User: The target is the WYL domain of CapW, a DNA-binding transcriptional repressor from Pseudomonas aeruginosa.

Target sequence: GRRLNADIVGVILRAIRETGFIEVFYQSLTDPEGGERMLSPHALVHDGNRWHVRAYCHKRKAFRDFSLTRIKCCKYVGQDR

Starting nanobody, numbered sequentially along the chain: QVQLVETGGGLVQPGGSLRLSCTASGFTFSDYSMRWVRQAPGKGLEWLSGIYLVSGYTTYADSVKGRFTISRDNAKNTLYLQMNSLQPDDTAVYFCAAKDRRSLYYDGGDDGKEYWGQGTQVTVSS

Co-folded model of the target and the binder:
Amino acid sequence: GRRLNADIVGVILRAIRETGFIEVFYQSLTDPEGGERMLSPHALVHDGNRWHVRAYCHKRKAFRDFSLTRIKCCKYVGQDR
Amino acid sequence: QVQLVETGGGLVQPGGSLRLSCTASGFTFSDYSMRWVRQAPGKGLEWLSGIYLVSGYTTYADSVKGRFTISRDNAKNTLYLQMNSLQPDDTAVYFCAAKDRRSLYYDGGDDGKEYWGQGTQVTVSS
């Protein structure tokens, strides 16, 4: 398995702490092209096998779990109330 | 008026190289993620590569990884595809496409504006 990226985890934890937004590039098994997402991270969760971030996905307008190893890069955008 | 114009196609021998350009006008180029797609004769569209706004991240289809390199120059409103080690299977019409950053905020098939060029022909033959 892939190791967790400390820089990505750090950005996610900052966004959880500050109630902020992040932009990510996410690449799933069924979509090798991948895509950009705007997320509001809520929590890091472990399902017994791997870490996920539970986040509000602004594109889907729903909470979704994103595998941390599938987040290829991310950027802290800021806070929005 | 939005326009994407691909250039740099042509006839090349197997093993050769070409550099495609895609020049944009009519929109703020730096706000768009960009991709290259090709269509071989009688086939459907095949996504090849993307360059994205998040940290300039790039992706490649397995069929071109290691041979093709996507890049962009925002000052020139131009997207590039450097194609090396070309083979007959790479013969196709090559298109660039642009997708608005606002697609990060909209759901479903309503991803904001997406623009396509008319394509440039690449032929790899002895």

Expert: All structures and binding outcomes here are computed, not measured.

User: What do phenylalanine in place of the binder's Thr59 and aspartate in place of both Leu104 and Tyr106 do to the strength of the complex?

Expert: They are predicted to weaken it. CDR2 gains a ring, and CDR3 trades two large side chains for acids. Neither this mutant nor the starting design has a reliable placement on the target, so contacts cannot explain the drop.

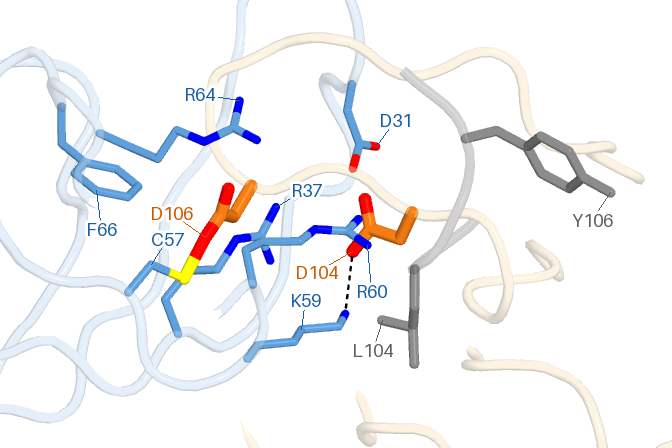
Aspartates replacing Leu104 and Tyr106 near target Arg37, Lys59 and Arg60, with old side chains overlaid in gray, new ones orange and target residues blue. Here and below, any dashes link polar atoms that lie close in one sampled model; only those that persist from model to model count as bonds in the text.

User: Determine whether binding rises with serine in place of Leu104, asparagine in place of Gly108 and proline in place of Asp111.

Expert: No, predicted binding stays flat. These CDR3 replacements leave the binding mode uncertain, and the starting design stays.

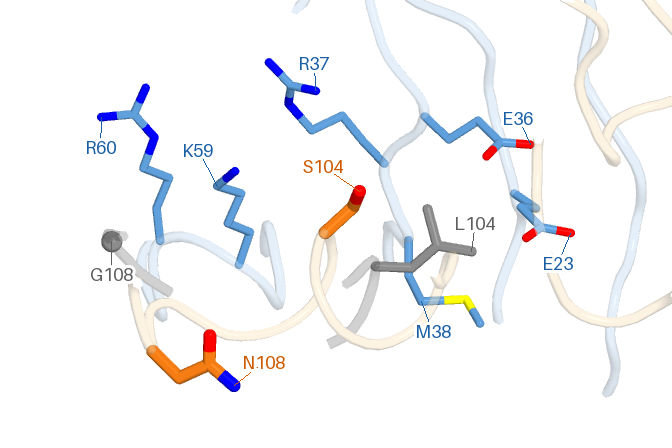
Serine replacing Leu104 and asparagine replacing Gly108, with target Glu36 and Lys59.

User: Would glycine in place of Ser55, phenylalanine in place of Tyr105 and proline in place of Asp111 change binding?

Expert: No, essentially no change is expected. Removing hydroxyls from CDR2 and CDR3 and adding a rigid proline still yields no dependable docking geometry.

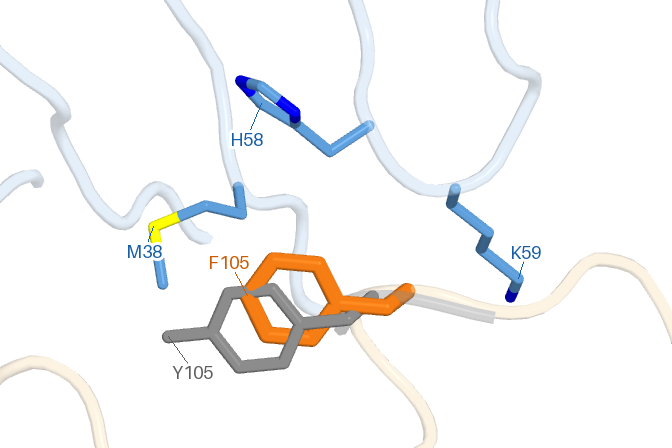
Phenylalanine replacing Tyr105, with target Met38, His58 and Lys59.

User: What do lysine in place of Leu53 and tyrosine in place of Leu104 do to the complex?

Expert: They weaken it in the prediction. CDR2 gains a charge and CDR3 a bulky ring, but with the binder's position unresolved, the cause is unclear.

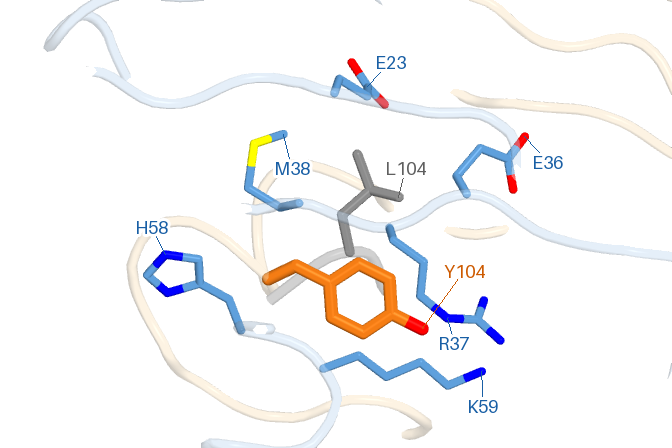
Tyrosine replacing Leu104, with target Glu23, Glu36 and Met38.

User: Determine whether binding rises with tryptophan in place of Arg101.

Expert: No, computed binding stays level. Exchanging this CDR3 charge for a large aromatic group does not settle where the nanobody sits.

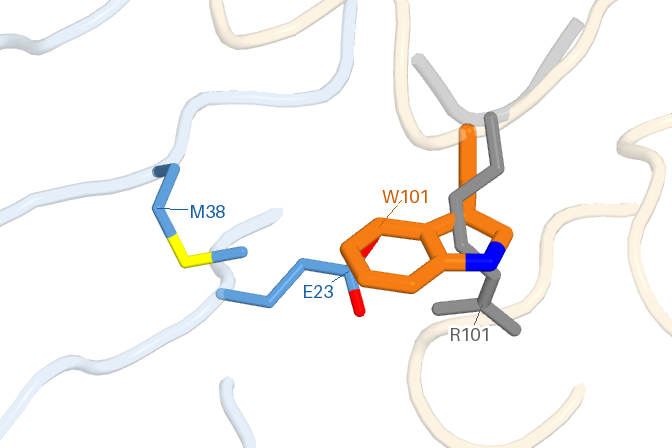
Tryptophan replacing Arg101, with target Glu23 and Met38.

User: Would serine in place of both Leu104 and Asp107 make the nanobody bind any differently?

Expert: Yes, it is predicted to bind more strongly, and this becomes the best design so far. The nanobody now has a well-defined position. In CDR3, Ser104 rests against target Glu36 and hydrogen-bonds to it, and also makes a backbone hydrogen bond with target Lys59, which Ser107 only grazes. Smaller polar side chains may let the loop settle there, though neither replacement can be credited alone.

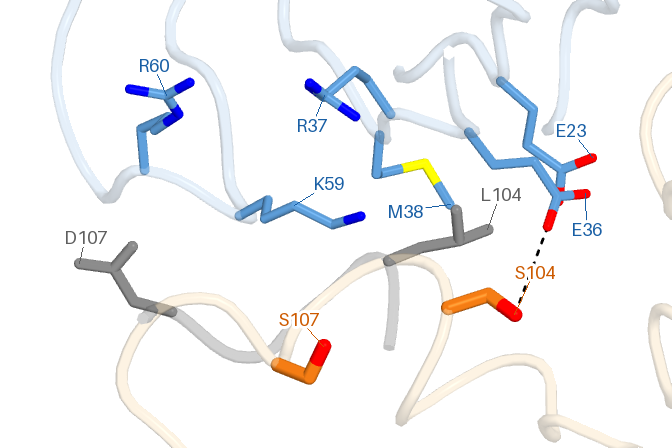
Serines replacing Leu104 and Asp107, with target Glu36, Lys59 and Arg60.

User: What do leucine in place of Ser104 and proline in place of Asp111 do to that design's complex?

Expert: Nothing notable, by prediction. Leu104 gives up the hydrogen bond to target Glu36 but lies against target Glu23, Glu36, Arg37 and Met38, while binder Tyr105 loses the first three. One side chain seems to substitute for its neighbor. Position 111 makes no lasting contact either way.

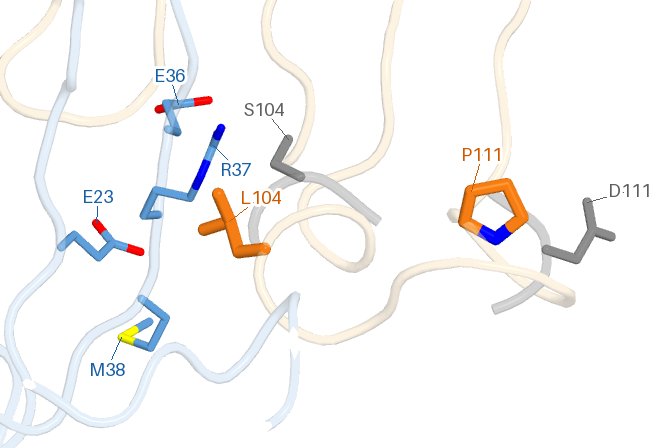
Leucine replacing Ser104 and proline replacing Asp111, with target Glu23, Glu36, Arg37 and Met38.

User: Determine whether binding rises with leucine in place of Ser104, aspartate in place of Ser107 and arginine in place of Asp110.

Expert: No, predicted binding is about the same, so both serines stay. Leu104 again takes over contacts from binder Tyr105, and Asp107 forms a salt bridge with target Arg60. This mutant is just the starting design plus Arg110, yet it matches the best design so far. That suggests Arg110 helps, although it has no steady contact to show how.

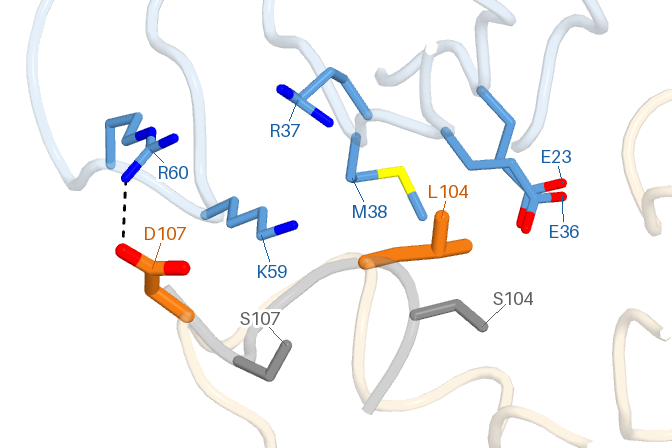
Leucine replacing Ser104 and aspartate replacing Ser107, with target Glu36, Lys59 and Arg60.

User: Would glycine in place of Ser55, serine in place of Arg101 and leucine in place of Lys113 alter binding?

Expert: Yes, it is expected to be weaker, and the placement becomes uncertain again. Serine cannot keep Arg101's salt bridge with target Glu23. That is a plausible cause, since Ser55 only brushes the target and Lys113 makes no stable contact, but the effects are not separated.

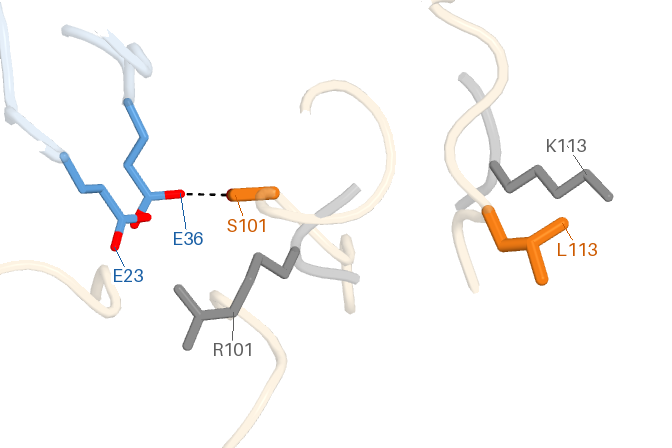
Serine replacing Arg101 and leucine replacing Lys113, with target Glu23 and Glu36.

User: What do phenylalanine in place of Ser55, arginine in place of Tyr57 and histidine in place of Tyr106 do to the complex?

Expert: They weaken the modelled complex, which loses its defined geometry. Before the change, Tyr57 in CDR2 lies on target Phe25, Lys72 and Cys73, and Tyr106 in CDR3 on target Met38 and His58. Arginine and histidine may suit these partly nonpolar patches less well, though Phe55 could also contribute.

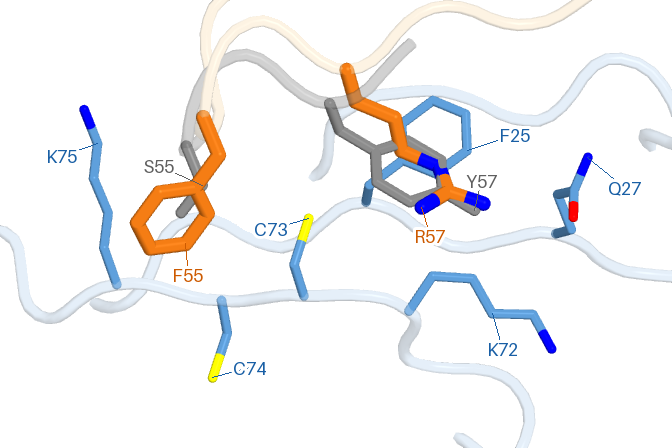
Arginine replacing Tyr57 and phenylalanine replacing Ser55, with target Phe25, Lys72 and Cys73.

User: Determine whether binding rises with tryptophan in place of Ser55.

Expert: Yes, predicted binding rises, and the replacement is carried forward. This CDR2 serine merely skims target Cys73 and Cys74. Tryptophan hydrogen-bonds to the backbone of Cys74 and leans on Lys75 in the same target strand. Its indole probably fits because it offers both an NH donor and a broad face for the lysine's hydrocarbon stem.

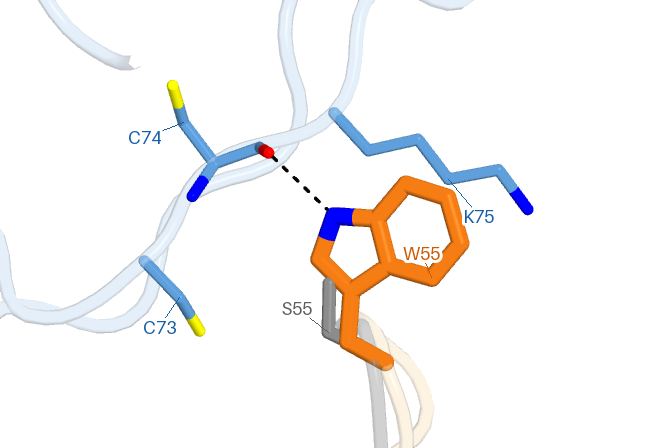
Tryptophan replacing Ser55, with target Cys73, Cys74 and Lys75.

User: Would aspartate in place of Trp55 leave the nanobody binding any differently?

Expert: Yes, more weakly, according to the prediction. Aspartate hardly reaches target Cys73, Cys74 and Lys75, forms no salt bridge and cannot donate the indole's hydrogen bond. Elsewhere, binder Arg101 loses its salt bridge with target Glu23. Reach and shape seem to matter more here than a charge opposite the lysine's.

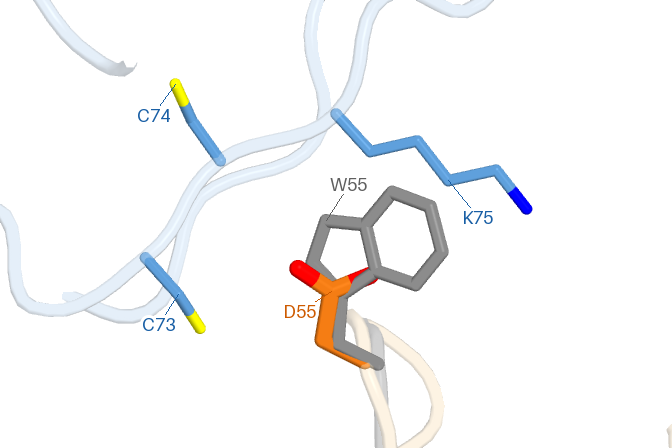
Aspartate replacing Trp55, with target Cys73, Cys74 and Lys75.

User: What do phenylalanine in place of both Tyr32 and Tyr105 and arginine in place of Asp110 do to the complex?

Expert: They are predicted to strengthen it greatly, and all three enter the best design so far. Phe105 loses tyrosine's hydrogen bonds to target Glu23 and Glu36 but still covers target Glu23, Glu36, Arg37 and Met38. Its backbone now pairs with that of target Met38 instead of Lys59, so dropping the hydroxyl may seat CDR3 better along this strand. Binder Ser104 also loses its hydrogen bond to target Glu36. Positions 32, in CDR1, and 110 have no persistent contact before or after, yet either could contribute indirectly.

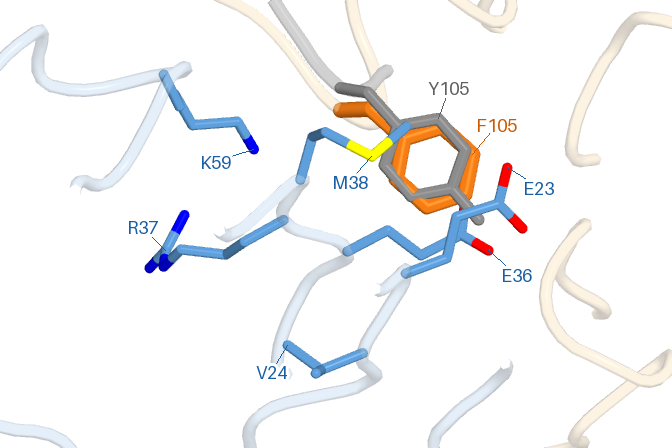
Phenylalanine replacing Tyr105, with target Glu23, Glu36, Arg37 and Met38.

User: Determine whether binding rises now with leucine in place of Ser104.

Expert: No, computed binding falls sharply. Leucine spreads over target Glu23, Glu36 and Met38, while binder Phe105 loses target Glu23, Glu36 and Arg37. The two side chains appear to compete for one surface. The trade is tolerated in the earlier Tyr105 mutants, perhaps because they have a less favorable arrangement to lose.

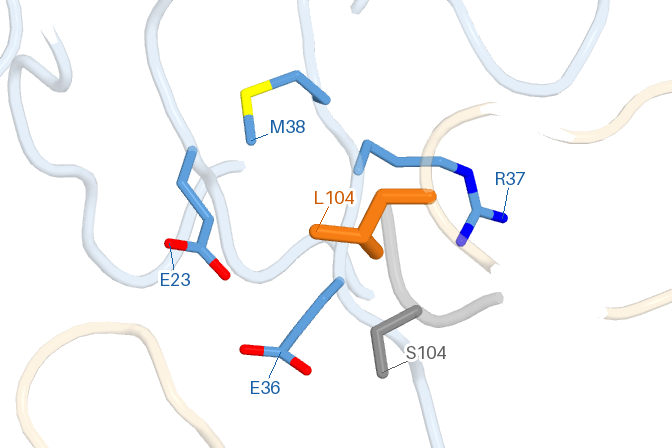
Leucine replacing Ser104, the old binder overlaid, with target Glu23, Glu36 and Met38.

User: Would isoleucine in place of Val54 and glycine in place of Phe105 change binding?

Expert: Yes, it is predicted to be far weaker. Ile54 in CDR2 keeps valine's contacts and adds target Val24 and Lys75, but Gly105 has no steady hold on the target, and binder Trp55 loses its hydrogen bond to target Cys74. The missing ring is the likelier cause, though isoleucine is not tested alone.

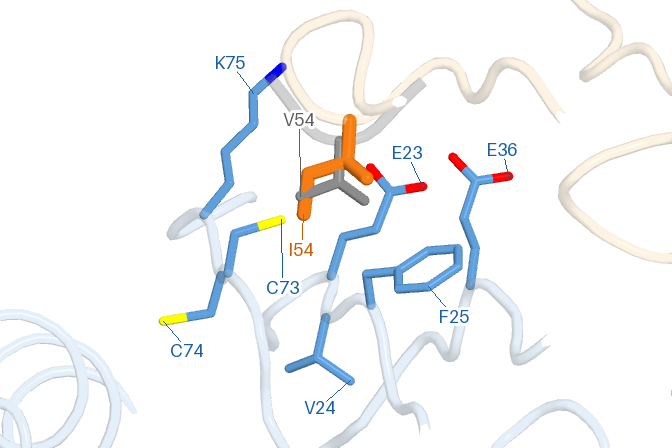
Isoleucine replacing Val54, with target Glu23, Val24, Glu36 and Lys75.

User: What do lysine in place of Leu53 and leucine in place of Tyr106 do to the complex?

Expert: They weaken it severely in the prediction, leaving no trustworthy placement. In the best design so far, Leu53 makes a backbone hydrogen bond to target Glu36, and Tyr106 sits against target Met38 and His58. Lysine could in principle keep a backbone bond, so its charge, the lost ring or both may be responsible.

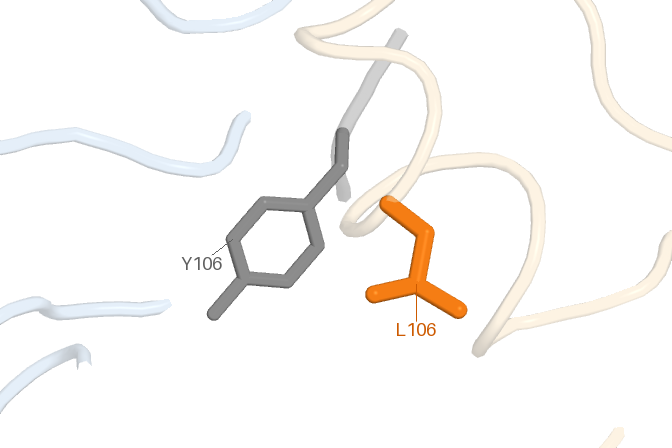
Leucine replacing Tyr106, the old binder overlaid, with no target residue near enough to draw.

User: Determine whether binding rises with leucine in place of Trp55, alanine in place of Ser104 and tyrosine in place of Phe105.

Expert: No, predicted binding drops steeply. Leu55 still meets target Lys75 but lacks the hydrogen bond to target Cys74. Ala104 loses target Glu36 and only grazes target Lys59. Tyr105 regains hydrogen bonds to target Glu23 and Glu36 but loses the backbone pairing with target Met38. The added polar bonds apparently cannot offset these combined losses.

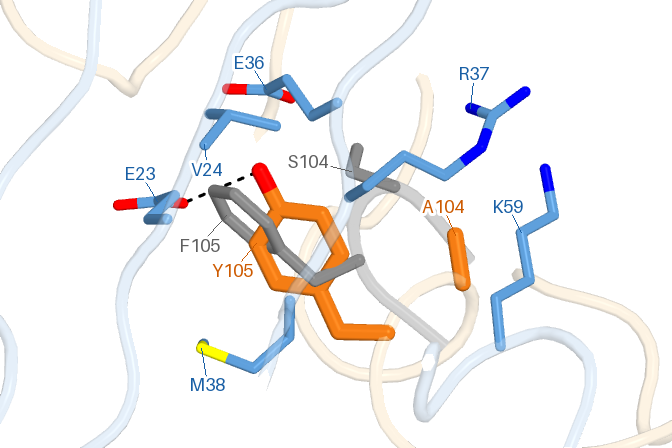
Tyrosine replacing Phe105 and alanine replacing Ser104, with target Glu23, Glu36, Met38 and Lys59.

User: Would aspartate in place of Ser103 and tyrosine in place of Phe105 make any difference to binding?

Expert: Yes, much weaker binding is expected. Position 103 loses its light touch on target Lys59, and the ring at 105 shifts to target Phe21 and Met38, leaving target Glu23, Glu36 and Arg37. The backbone hydrogen bonds at binder positions 104 and 105 also disappear. CDR3 seems to slip, and either replacement could be the cause.

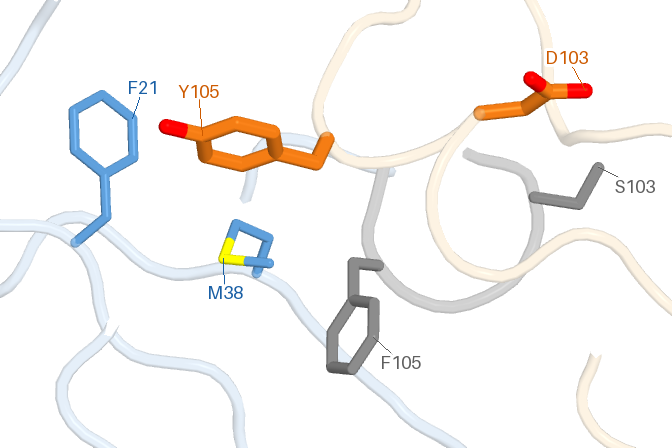
Tyrosine replacing Phe105 and aspartate replacing Ser103, the old binder overlaid, with target Phe21 and Met38.

User: What do leucine in place of Ser104 and aspartate in place of Ser107 do to the complex?

Expert: They greatly weaken the modelled complex. Asp107 makes fuller contact with target Lys59 than serine does, but Leu104 again occupies target Glu23 and Glu36 at the expense of binder Phe105. Leucine alone also brings a large predicted loss, so it is probably enough to explain this one.

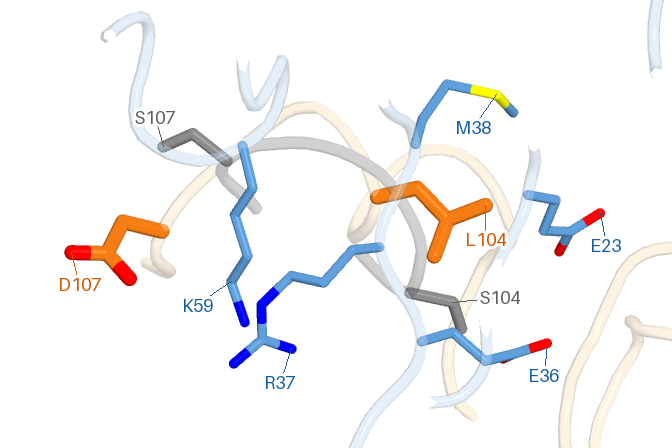
Leucine replacing Ser104 and aspartate replacing Ser107, with target Glu23, Glu36 and Lys59.

User: Which design is best overall, and what does this target want from a binder?

Expert: The best carries Phe32, Trp55, Ser104, Phe105, Ser107 and Arg110, and is predicted to bind far more strongly than the start.

Its sequence: QVQLVETGGGLVQPGGSLRLSCTASGFTFSDFSMRWVRQAPGKGLEWLSGIYLVWGYTTYADSVKGRFTISRDNAKNTLYLQMNSLQPDDTAVYFCAAKDRRSSFYSGGRDGKEYWGQGTQVTVSS

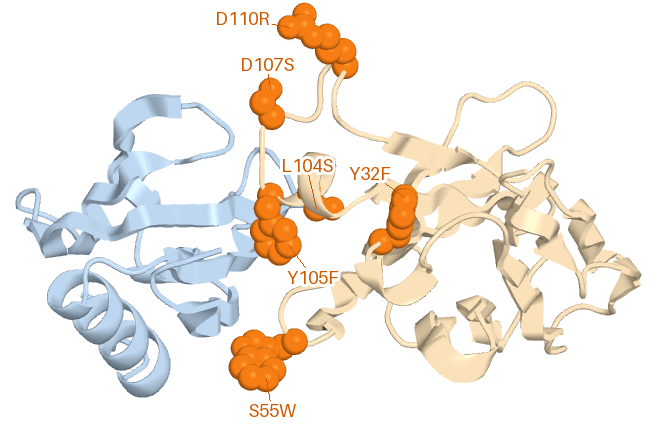
The whole final complex, target pale blue and binder pale orange, with side chains that differ from the start as orange spheres.

The predictions favor aromatic side chains laid on the target's strands and secured by hydrogen bonds involving the backbone. In CDR2, that means tryptophan at 55 for target Cys74 and Lys75. Beside it, binder Tyr52, Tyr57 and Thr59 gather on target Phe25, while binder Leu53 and Val54 make backbone hydrogen bonds to target Glu36.

In CDR3, they favor a small serine at 104, leaving room for phenylalanine at 105 across target Glu23 and Glu36 to Met38, followed by tyrosine at 106 on target Met38 and His58. Binder Arg35 and Arg101 supply salt bridges to target Glu33 and Glu23, respectively. Binder Phe32, Ser107 and Arg110 accompany gains that their own contacts do not explain.

In this design, the predictions argue most directly against leucine at 104 and aspartate at 55. Mutants with several replacements also suggest avoiding glycine or tyrosine at 105, lysine at 53, and the loss of binder Tyr57, Arg101 or Tyr106.